Mutating a minibinder against WD repeat-containing protein 76

The target, from Timema WD repeat-containing protein 76 (possibly a single domain of it): MCHREARVWDLRTATKPSPKPVCHLAHPKGLTSAFYSSRGSYLLTTCNDDRLRVYDVRHVSTNRPPVIASTKHNNHTGRWLSTFKARWHPQREDTFIVGSMELPKAIEVYGIHGQKMIRLQSTANLTTICSACVFHPSQLLVAGANSSGKVHVFL

The starting minibinder: QRPFDDDGKPLLKTVKLILPNGKEVTVPVFEDSDGSAYANLPKEIKGFSHEEIERILLQVLAQ

Here is the predicted structure of the unmutated complex.
């Protein structure tokens, strides 16, 4: 059973014995990922309710952090592929990457408010679902792969 | 001359990857018709976690 709760920690208390999360972000279905942005300003979750959510966690408290994006995304990759895990850019806090189940198959790049910025397609050869996608940290390059081992690279 | 490919695509380069098990492999990277590139990773990838695959992708991008 997938975990349905993302937990947010305050680093000031996380180093104490028996640290506790500041707040709990319940989701309607199981989460496949929850990742802080590079400087910890935002939390990106990938949920089996077919949503990608961005939370503003800059001012973490016991109050629920604001949801600044809730974007529909088919997260059901089926039994033979690993699940999608949407990933922040490693240097920037304003963009994230994830593969797509939709036709034509693509790697998708989103802005912080859930706007789809780029769909990277190759109609001839990108025919597999890229369940793992990453940005190059400093160049305008991305890569995606699935568990079958085919890797696609876009400039 | 036709370098390594599995569908008549030109070879762009080879990349050296360090797998999570410490093994070094050399993988050909082929040019696709639209200017993108692709490669086929070795079968060992079937046992790697999502995060291990992401680290392999970063190695491909670094070269």
């Amino acid at each position: 059973m997938c975990h349905r709760e993302a937990r947010v920690w305050d680093l000031r208390t996380a180093t104490k014995p028996s640290p506790k999360p500041v707040c709990h972000l319940a989701h309607p279905k199981g989460l496949t990922s929850a990742f802080y942005s590079s400087r910890g300003s935002y939390l990106l979750t990938t949920c089996n309710d077919d949503r990608l959510r961005v939370y503003d966690v800059r001012h973490v408290s016991t109050n629920r952090p604001p949801v600044i994006a809730s974007t529909k995304h088919n997260n059901h990759t089926g039994r033979w592929l690993s699940t999608f895990k949407a990933r922040w850019h490693p240097q920037r806090e304003d963009t994230f990457i994830v593969g797509s189940m939709e036709l034509p198959k693509a790697i998708e790049v989103y802005g912080i408010h859930g706007q789809k910025m780029i769909r990277l397609q190759s109609t001839a050869n990108l025919t597999t679902i890229c369940s793992a996608c990453v940005f190059h940290p400093s160049q305008l390059l991305v890569a995606g792969a699935n568990s079958s081992g085919k890797v696609h690279v876009f400039l | 001359q036709r370098p390594f490919d599995d569908d008549g695509k030109p070879l762009l380069k080879t990349v050296k990857l360090i797998l999570p098990n410490g093994k070094e492999v050399t993988v050909p990277v082929f040019e696709d018709s639209d200017g993108s590139a692709y490669a086929n990773l070795p079968k060992e990838i079937k046992g790697f976690s999502h995060e291990e695959i992401e680290r392999i992708l970063l190695q491909v991008l670094a070269q």

The binder has 63 residues, so every higher residue number below belongs to the target, and all the lower ones to the binder. Structures and changes in binding alike are computed here, and none has been measured.

The site has two main parts. Binder strand 3 and the following loop pair with a target strand edge, through backbone hydrogen bonds from A37 to V153, A39 to V151 and L41 to G149. Binder helix 2 lays L57 and L61 on a largely nonpolar surface around V134 and A143. Polar contacts flank both: D32 and D34 reach N125 and S122, while E51 and E54 form salt bridges with K85 and R87.

1. A62L enlarges a helix 2 alanine that has no lasting contact with the target. Set against the starting design, the mutant is predicted to be a stronger binder. L62 rests on H136 and P137, and nearby L61 picks up V134 and F135 as L58 gives up V134. The longer side chain probably extends the helix's nonpolar footprint to a loop that alanine cannot reach. This mutant becomes the incumbent, the best design so far and the base for further mutations.

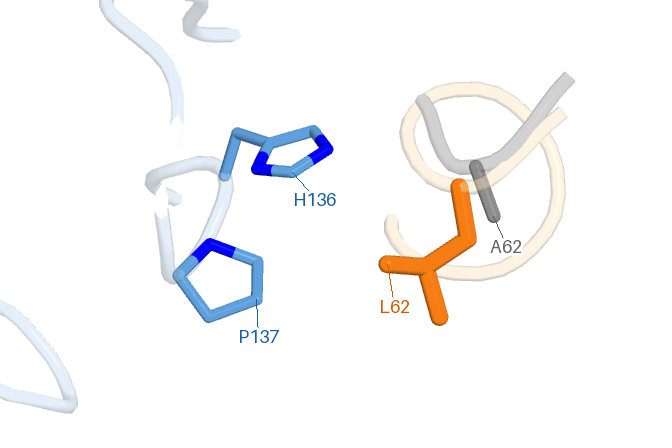
A62L beside target H136 and P137, with the old side chain in gray, the new one in orange and target residues in blue. Dashes in these pictures mark polar contacts in a single prediction; the discussion ignores those that don't recur across predictions.

2. Y38F and L58I come together. Y38, on strand 3, lies against N125 and K150, while L58, on helix 2, only grazes V134, F135 and P137. Predicted effect on binding: essentially none, so the incumbent stays. F38 keeps K150 but not N125, and I58 settles on V134. The tyrosine hydroxyl looks dispensable, although the two changes could be offsetting each other.

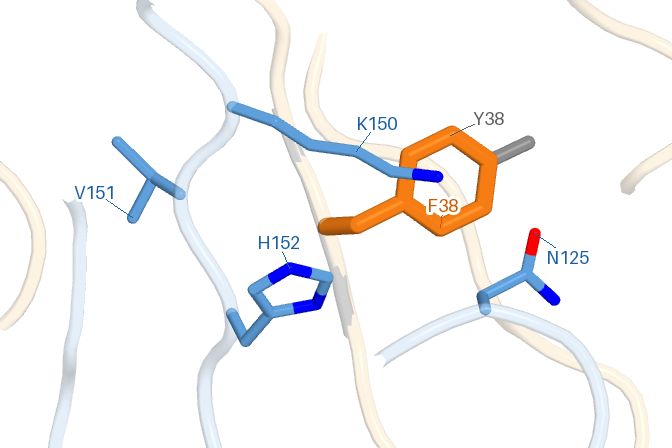
Y38F with target N125, K150, V151 and H152.

3. D32Y replaces a strand 2 aspartate that hydrogen-bonds to S122 and N125. The calculations predict that it strengthens binding. Y32 leans on N125 and hydrogen-bonds to K150, while Y38 lets go of N125. A ring with a polar tip plausibly suits this spot because it can cover surface and still reach the lysine. The incumbent now carries D32Y and A62L.

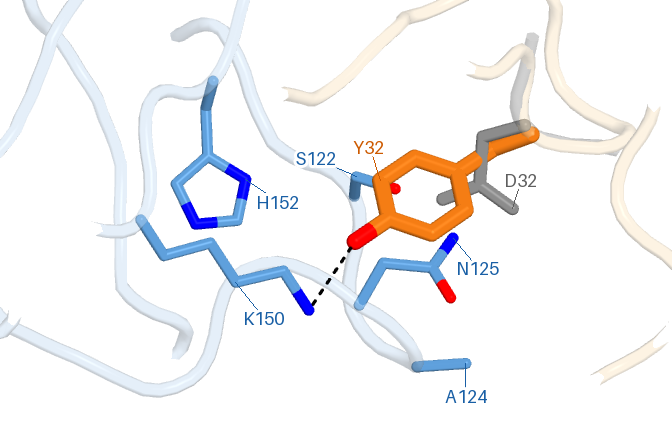
D32Y among target S122, A124, N125, K150 and H152.

4. R2K and K9N alter two loop residues, neither in steady contact with the target. Compared with the incumbent, the double mutant is a stronger binder in the prediction, and both mutations are carried forward. The new residues make no steady contact either, and the only gain is a hydrogen bond elsewhere, from S36 to S122. The contacts do not really explain this result, and neither mutation can be credited alone.

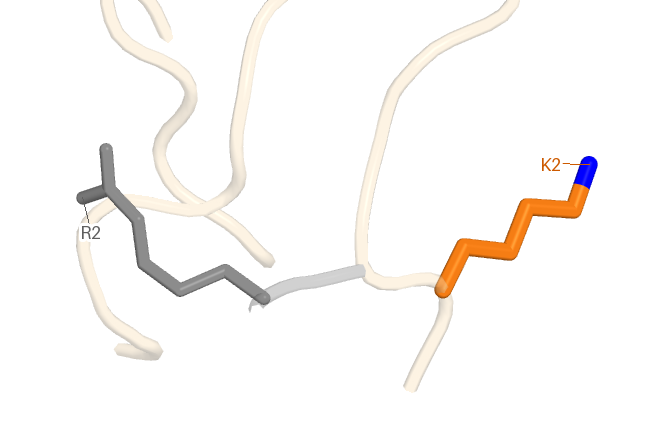
R2K, with the old binder overlaid on the new pose and no target residue near enough to draw.

5. E51K reverses the charge of the helix 2 glutamate that pairs with K85. Expected effect: about neutral, and the incumbent keeps E51. The salt bridge disappears and K51 finds no regular partner. That ion pair is probably worth little, as is common where water competes for charged groups.

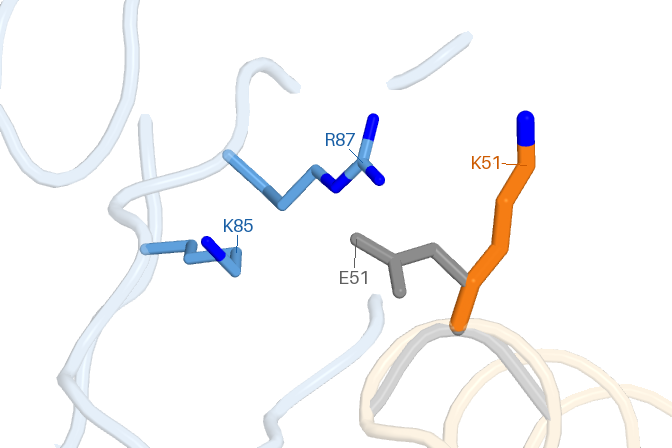
E51K with target K85 and R87.

6. L41F puts a ring on the loop position that touches G149 and V151 and bonds to the G149 backbone. It is computed to weaken binding and is dropped. F41 retains those interactions and adds A145, while Y32 gains A124, and S36 and A37 gain hydrogen bonds to N125. These extra contacts do not account for the loss, though the ring may fit awkwardly so close to the paired backbones.

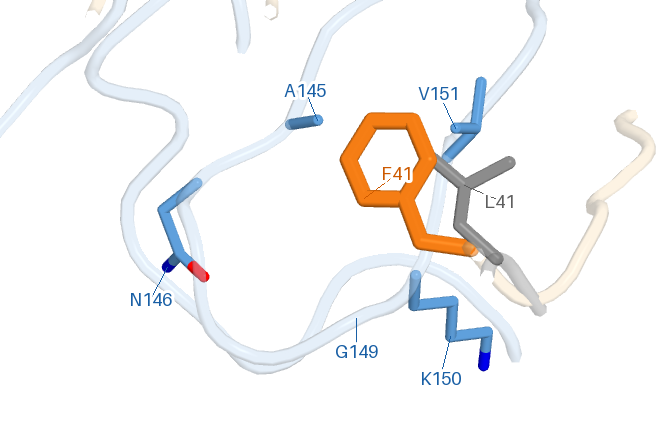
L41F with target A145, N146, G149, K150 and V151.

7. Y32E swaps the tyrosine that contacts N125 and K150 for an acid. Next to the incumbent, this mutant is modelled as a weaker binder, so Y32 stays. E32 hydrogen-bonds to N125 and forms a salt bridge with K150, but the bond from S36 to S122 is lost. Complementary charge apparently cannot replace the ring, perhaps because a carboxylate is costly to strip of water.

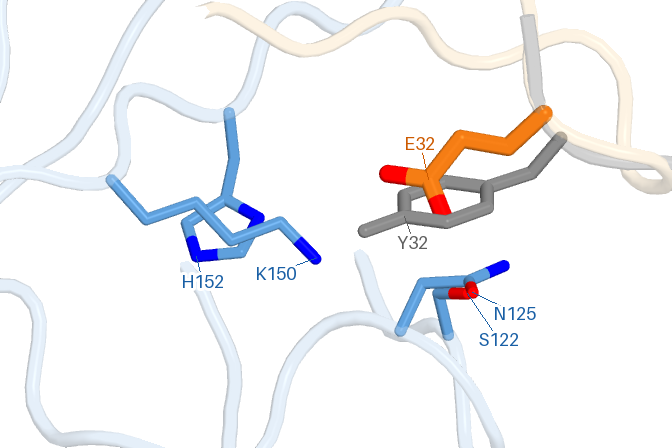
Y32E with target S122, N125, K150 and H152.

8. L61E brings a charge to helix 2, where leucine touches V134, H136, L141, V142 and A143. Predicted consequence: little change, and the incumbent stands. E61 leaves the nonpolar patch, hydrogen-bonds to H136 and touches Q139. L62 moves from H136 and P137 to L141 and Q139, and L58 takes up V134. The end of the helix seems adaptable enough to compensate.

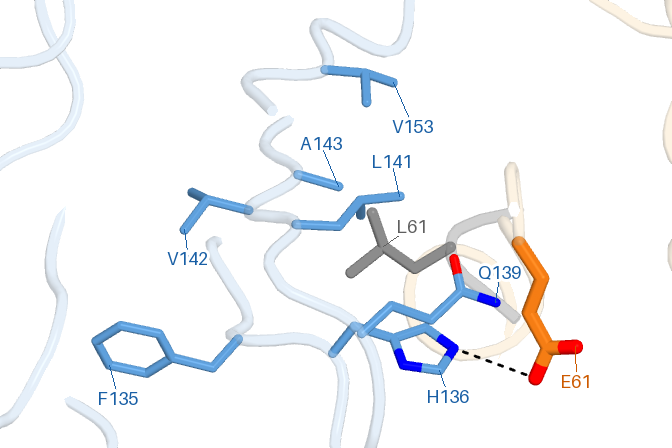
L61E with target H136, Q139, L141, V142 and A143 among the residues drawn.

9. A37N and A39L change the strand 3 alanines whose backbones pair with V153 and V151. The calculations leave binding about where it was, and neither is kept. Both backbone bonds survive, and L39 adds side-chain contact with V151, while I53 loses S147. Strand pairing uses main-chain atoms, which likely explains the tolerance.

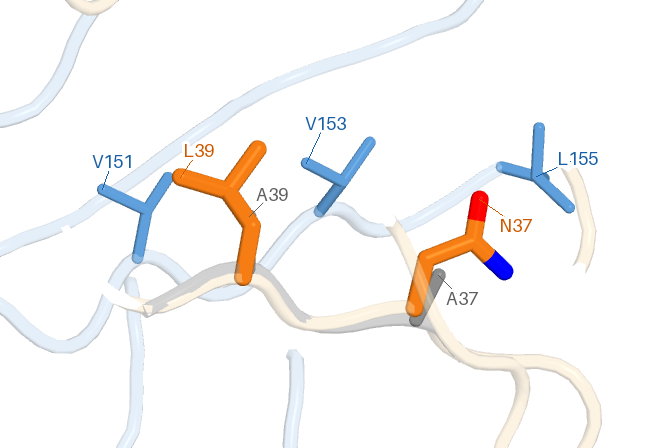
A37N and A39L with target V151, V153 and L155.

10. A39G removes the methyl group from the alanine paired with V151. The mutant is predicted to bind about as well as the incumbent, which remains in place. G39 makes the same backbone bond. Together with the leucine mutant, this suggests that side-chain size matters little here.

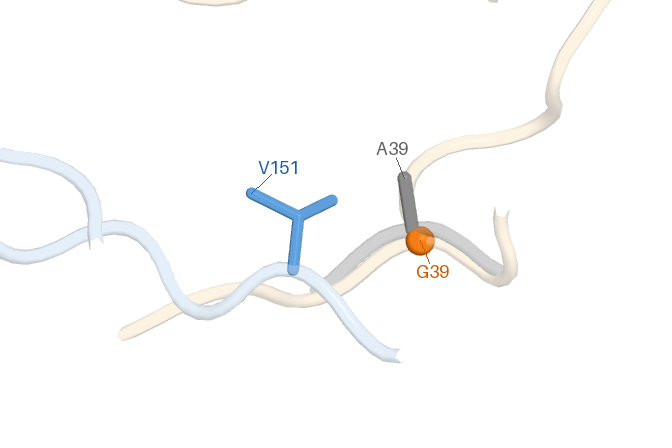
A39G opposite target V151.

11. D34W replaces the loop aspartate that hydrogen-bonds to S122. Computed effect on binding: unfavorable, so D34 is retained. W34 has no stable target contact, and S36 also loses its bond to S122. A new backbone bond from G35 to L155 does not appear to compensate. The small polar residue probably helps anchor this loop at S122.

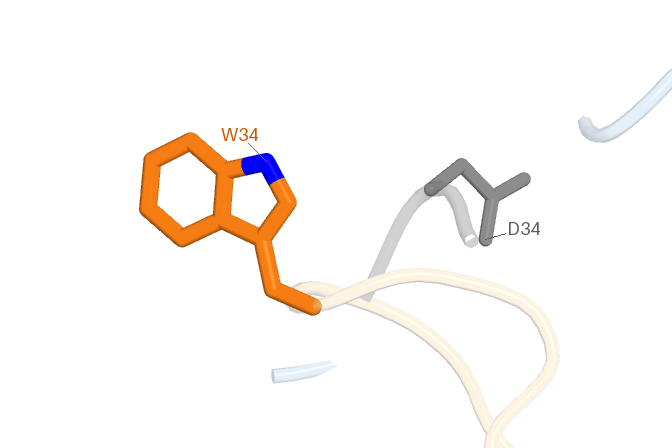
D34W, with the old binder superposed on the new pose and no target residue within drawing range.

12. Y32K puts a positive charge in place of the tyrosine lying on N125 and bonded to K150. It is predicted to weaken binding and is set aside. K32 touches and hydrogen-bonds to N125, but sits near the like charge of K150, and S36 again loses S122. Repulsion may contribute, but both acids also trail tyrosine, so the missing neutral ring is the better common explanation.

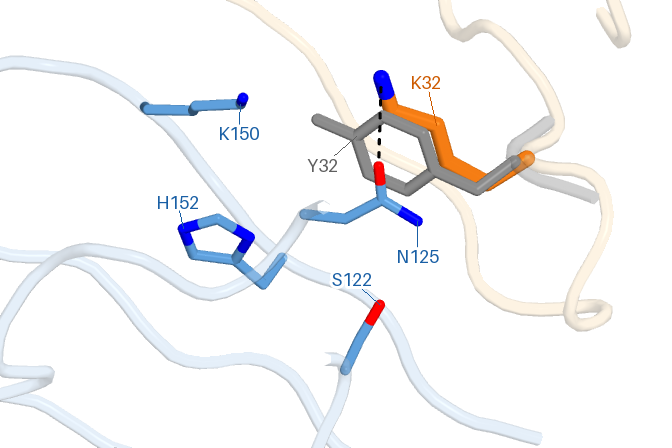
Y32K with target S122, N125, K150 and H152.

13. N40H changes a strand 3 asparagine that just brushes G149 and K150. Against the incumbent, it is modelled as an equivalent binder and is not adopted. H40 rests on K150, Y32 reaches A124, and S36 and A37 bond to N125, while I53 loses S147. These peripheral adjustments seem to add little overall.

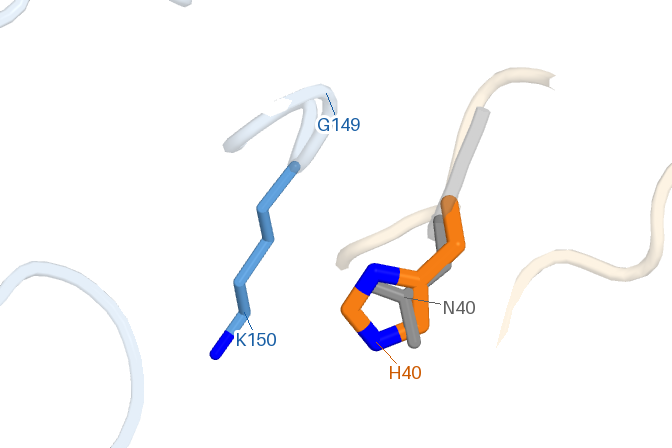
N40H with target G149 and K150.

14. D34L and E54I make two acids nonpolar: loop residue D34 bonds to S122, and E54, on helix 2, pairs with R87 and touches V134. Predicted effect: strongly unfavorable, and both are discarded. L34 has no steady contact, while I54 meets A132, V134 and V151 but cannot form the salt bridge. The binder shifts on the target, gaining a few contacts but breaking Y32's bond to K150 and pulling S36 from S122 and F154. Losing two polar anchors together is a plausible cause, though their shares cannot be separated.

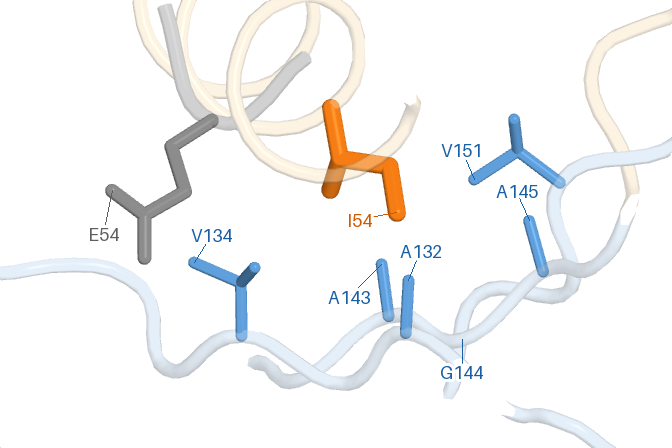
E54I with target A132, V134, A143, G144, A145 and V151, the old binder overlaid on the new pose.

15. S36H enlarges the strand 3 serine that bonds to S122 and touches F154. Binding is computed to stay about the same, so the incumbent keeps serine. H36 gives up S122, holds F154, and gains N125 and a hydrogen bond to H152. The new interactions may simply substitute for the old one.

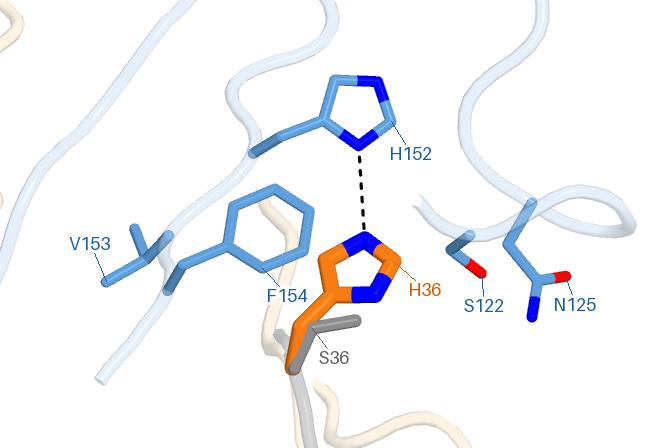
S36H with target S122, N125, H152, V153 and F154.

16. S36G and L41I remove the serine side chain contacting S122 and F154 and reshape the leucine on G149 and V151. Relative to the incumbent, this mutant is expected to be a weaker binder and is not kept. G36 merely skims V153, whereas I41 preserves leucine's contacts. The visible loss is at position 36, but isoleucine's branching near the backbone could also cost something.

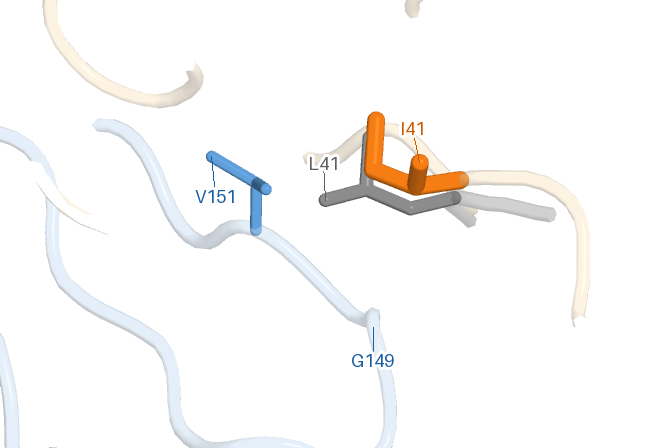
L41I with target G149 and V151.

17. A37M and L57M introduce two methionines. A37 pairs with V153, and L57, on helix 2, covers A132, V134, A143, G144, A145 and V151. Modelled effect: no appreciable change, leaving the incumbent as it is. M37 keeps its backbone bond and lies against V153, and M57 covers the same patch plus C133. L61 gains V153, but Y32 loses its bond to K150. Flexible nonpolar side chains seem to fit without a net benefit.

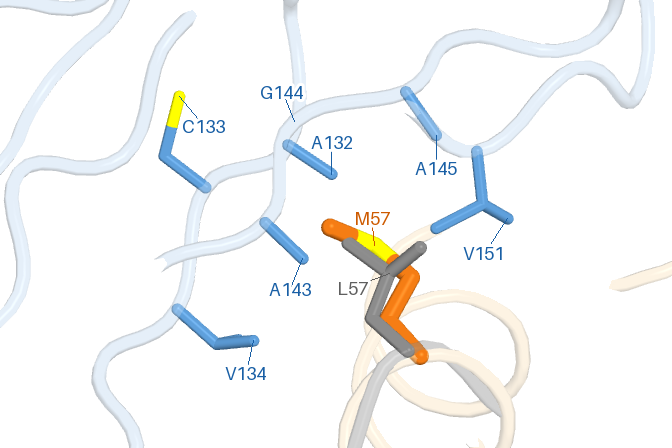
L57M with target A132, C133, V134, A143, G144, A145 and V151.

The best design overall is mutant 4, which carries R2K, K9N, D32Y and A62L. It is predicted to bind far better than the starting design, and its interface is modelled with confidence.

Its sequence: QKPFDDDGNPLLKTVKLILPNGKEVTVPVFEYSDGSAYANLPKEIKGFSHEEIERILLQVLLQ

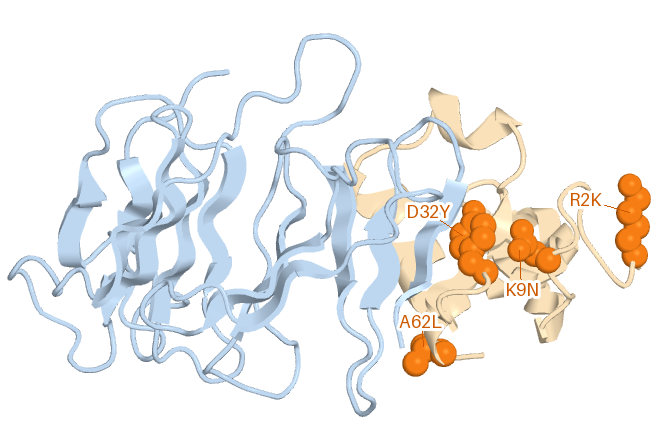
The final complex, with the target in pale blue, the binder in pale orange and the side chains changed from the start as orange spheres.

So what does this target want? The predictions favor a binder that pairs its backbone with G149, V151 and V153 through positions 41, 39 and 37, and lays a nonpolar helix face beside that strand. Side chains at 37 and 39 can vary, while leucine is the best-supported choice at 41. On the helix, leucine or apparently methionine at 57 covers the patch around V134 and A143, and leucine at 62 extends the contact to H136 and P137. Position 61 accepts glutamate as well as leucine, and the charge at 51 matters little.

Around that core, the predictions favor tyrosine at 32 for N125 and K150, aspartate at 34 for S122, and a hydrogen-bonding side chain such as serine or histidine at 36. Keeping glutamate at 54 opposite R87 is prudent, though it is never changed alone. They argue against charge at 32, phenylalanine at 41, bulky nonpolar residues at 34, glycine at 36 combined with isoleucine at 41, and above all making 34 and 54 nonpolar together.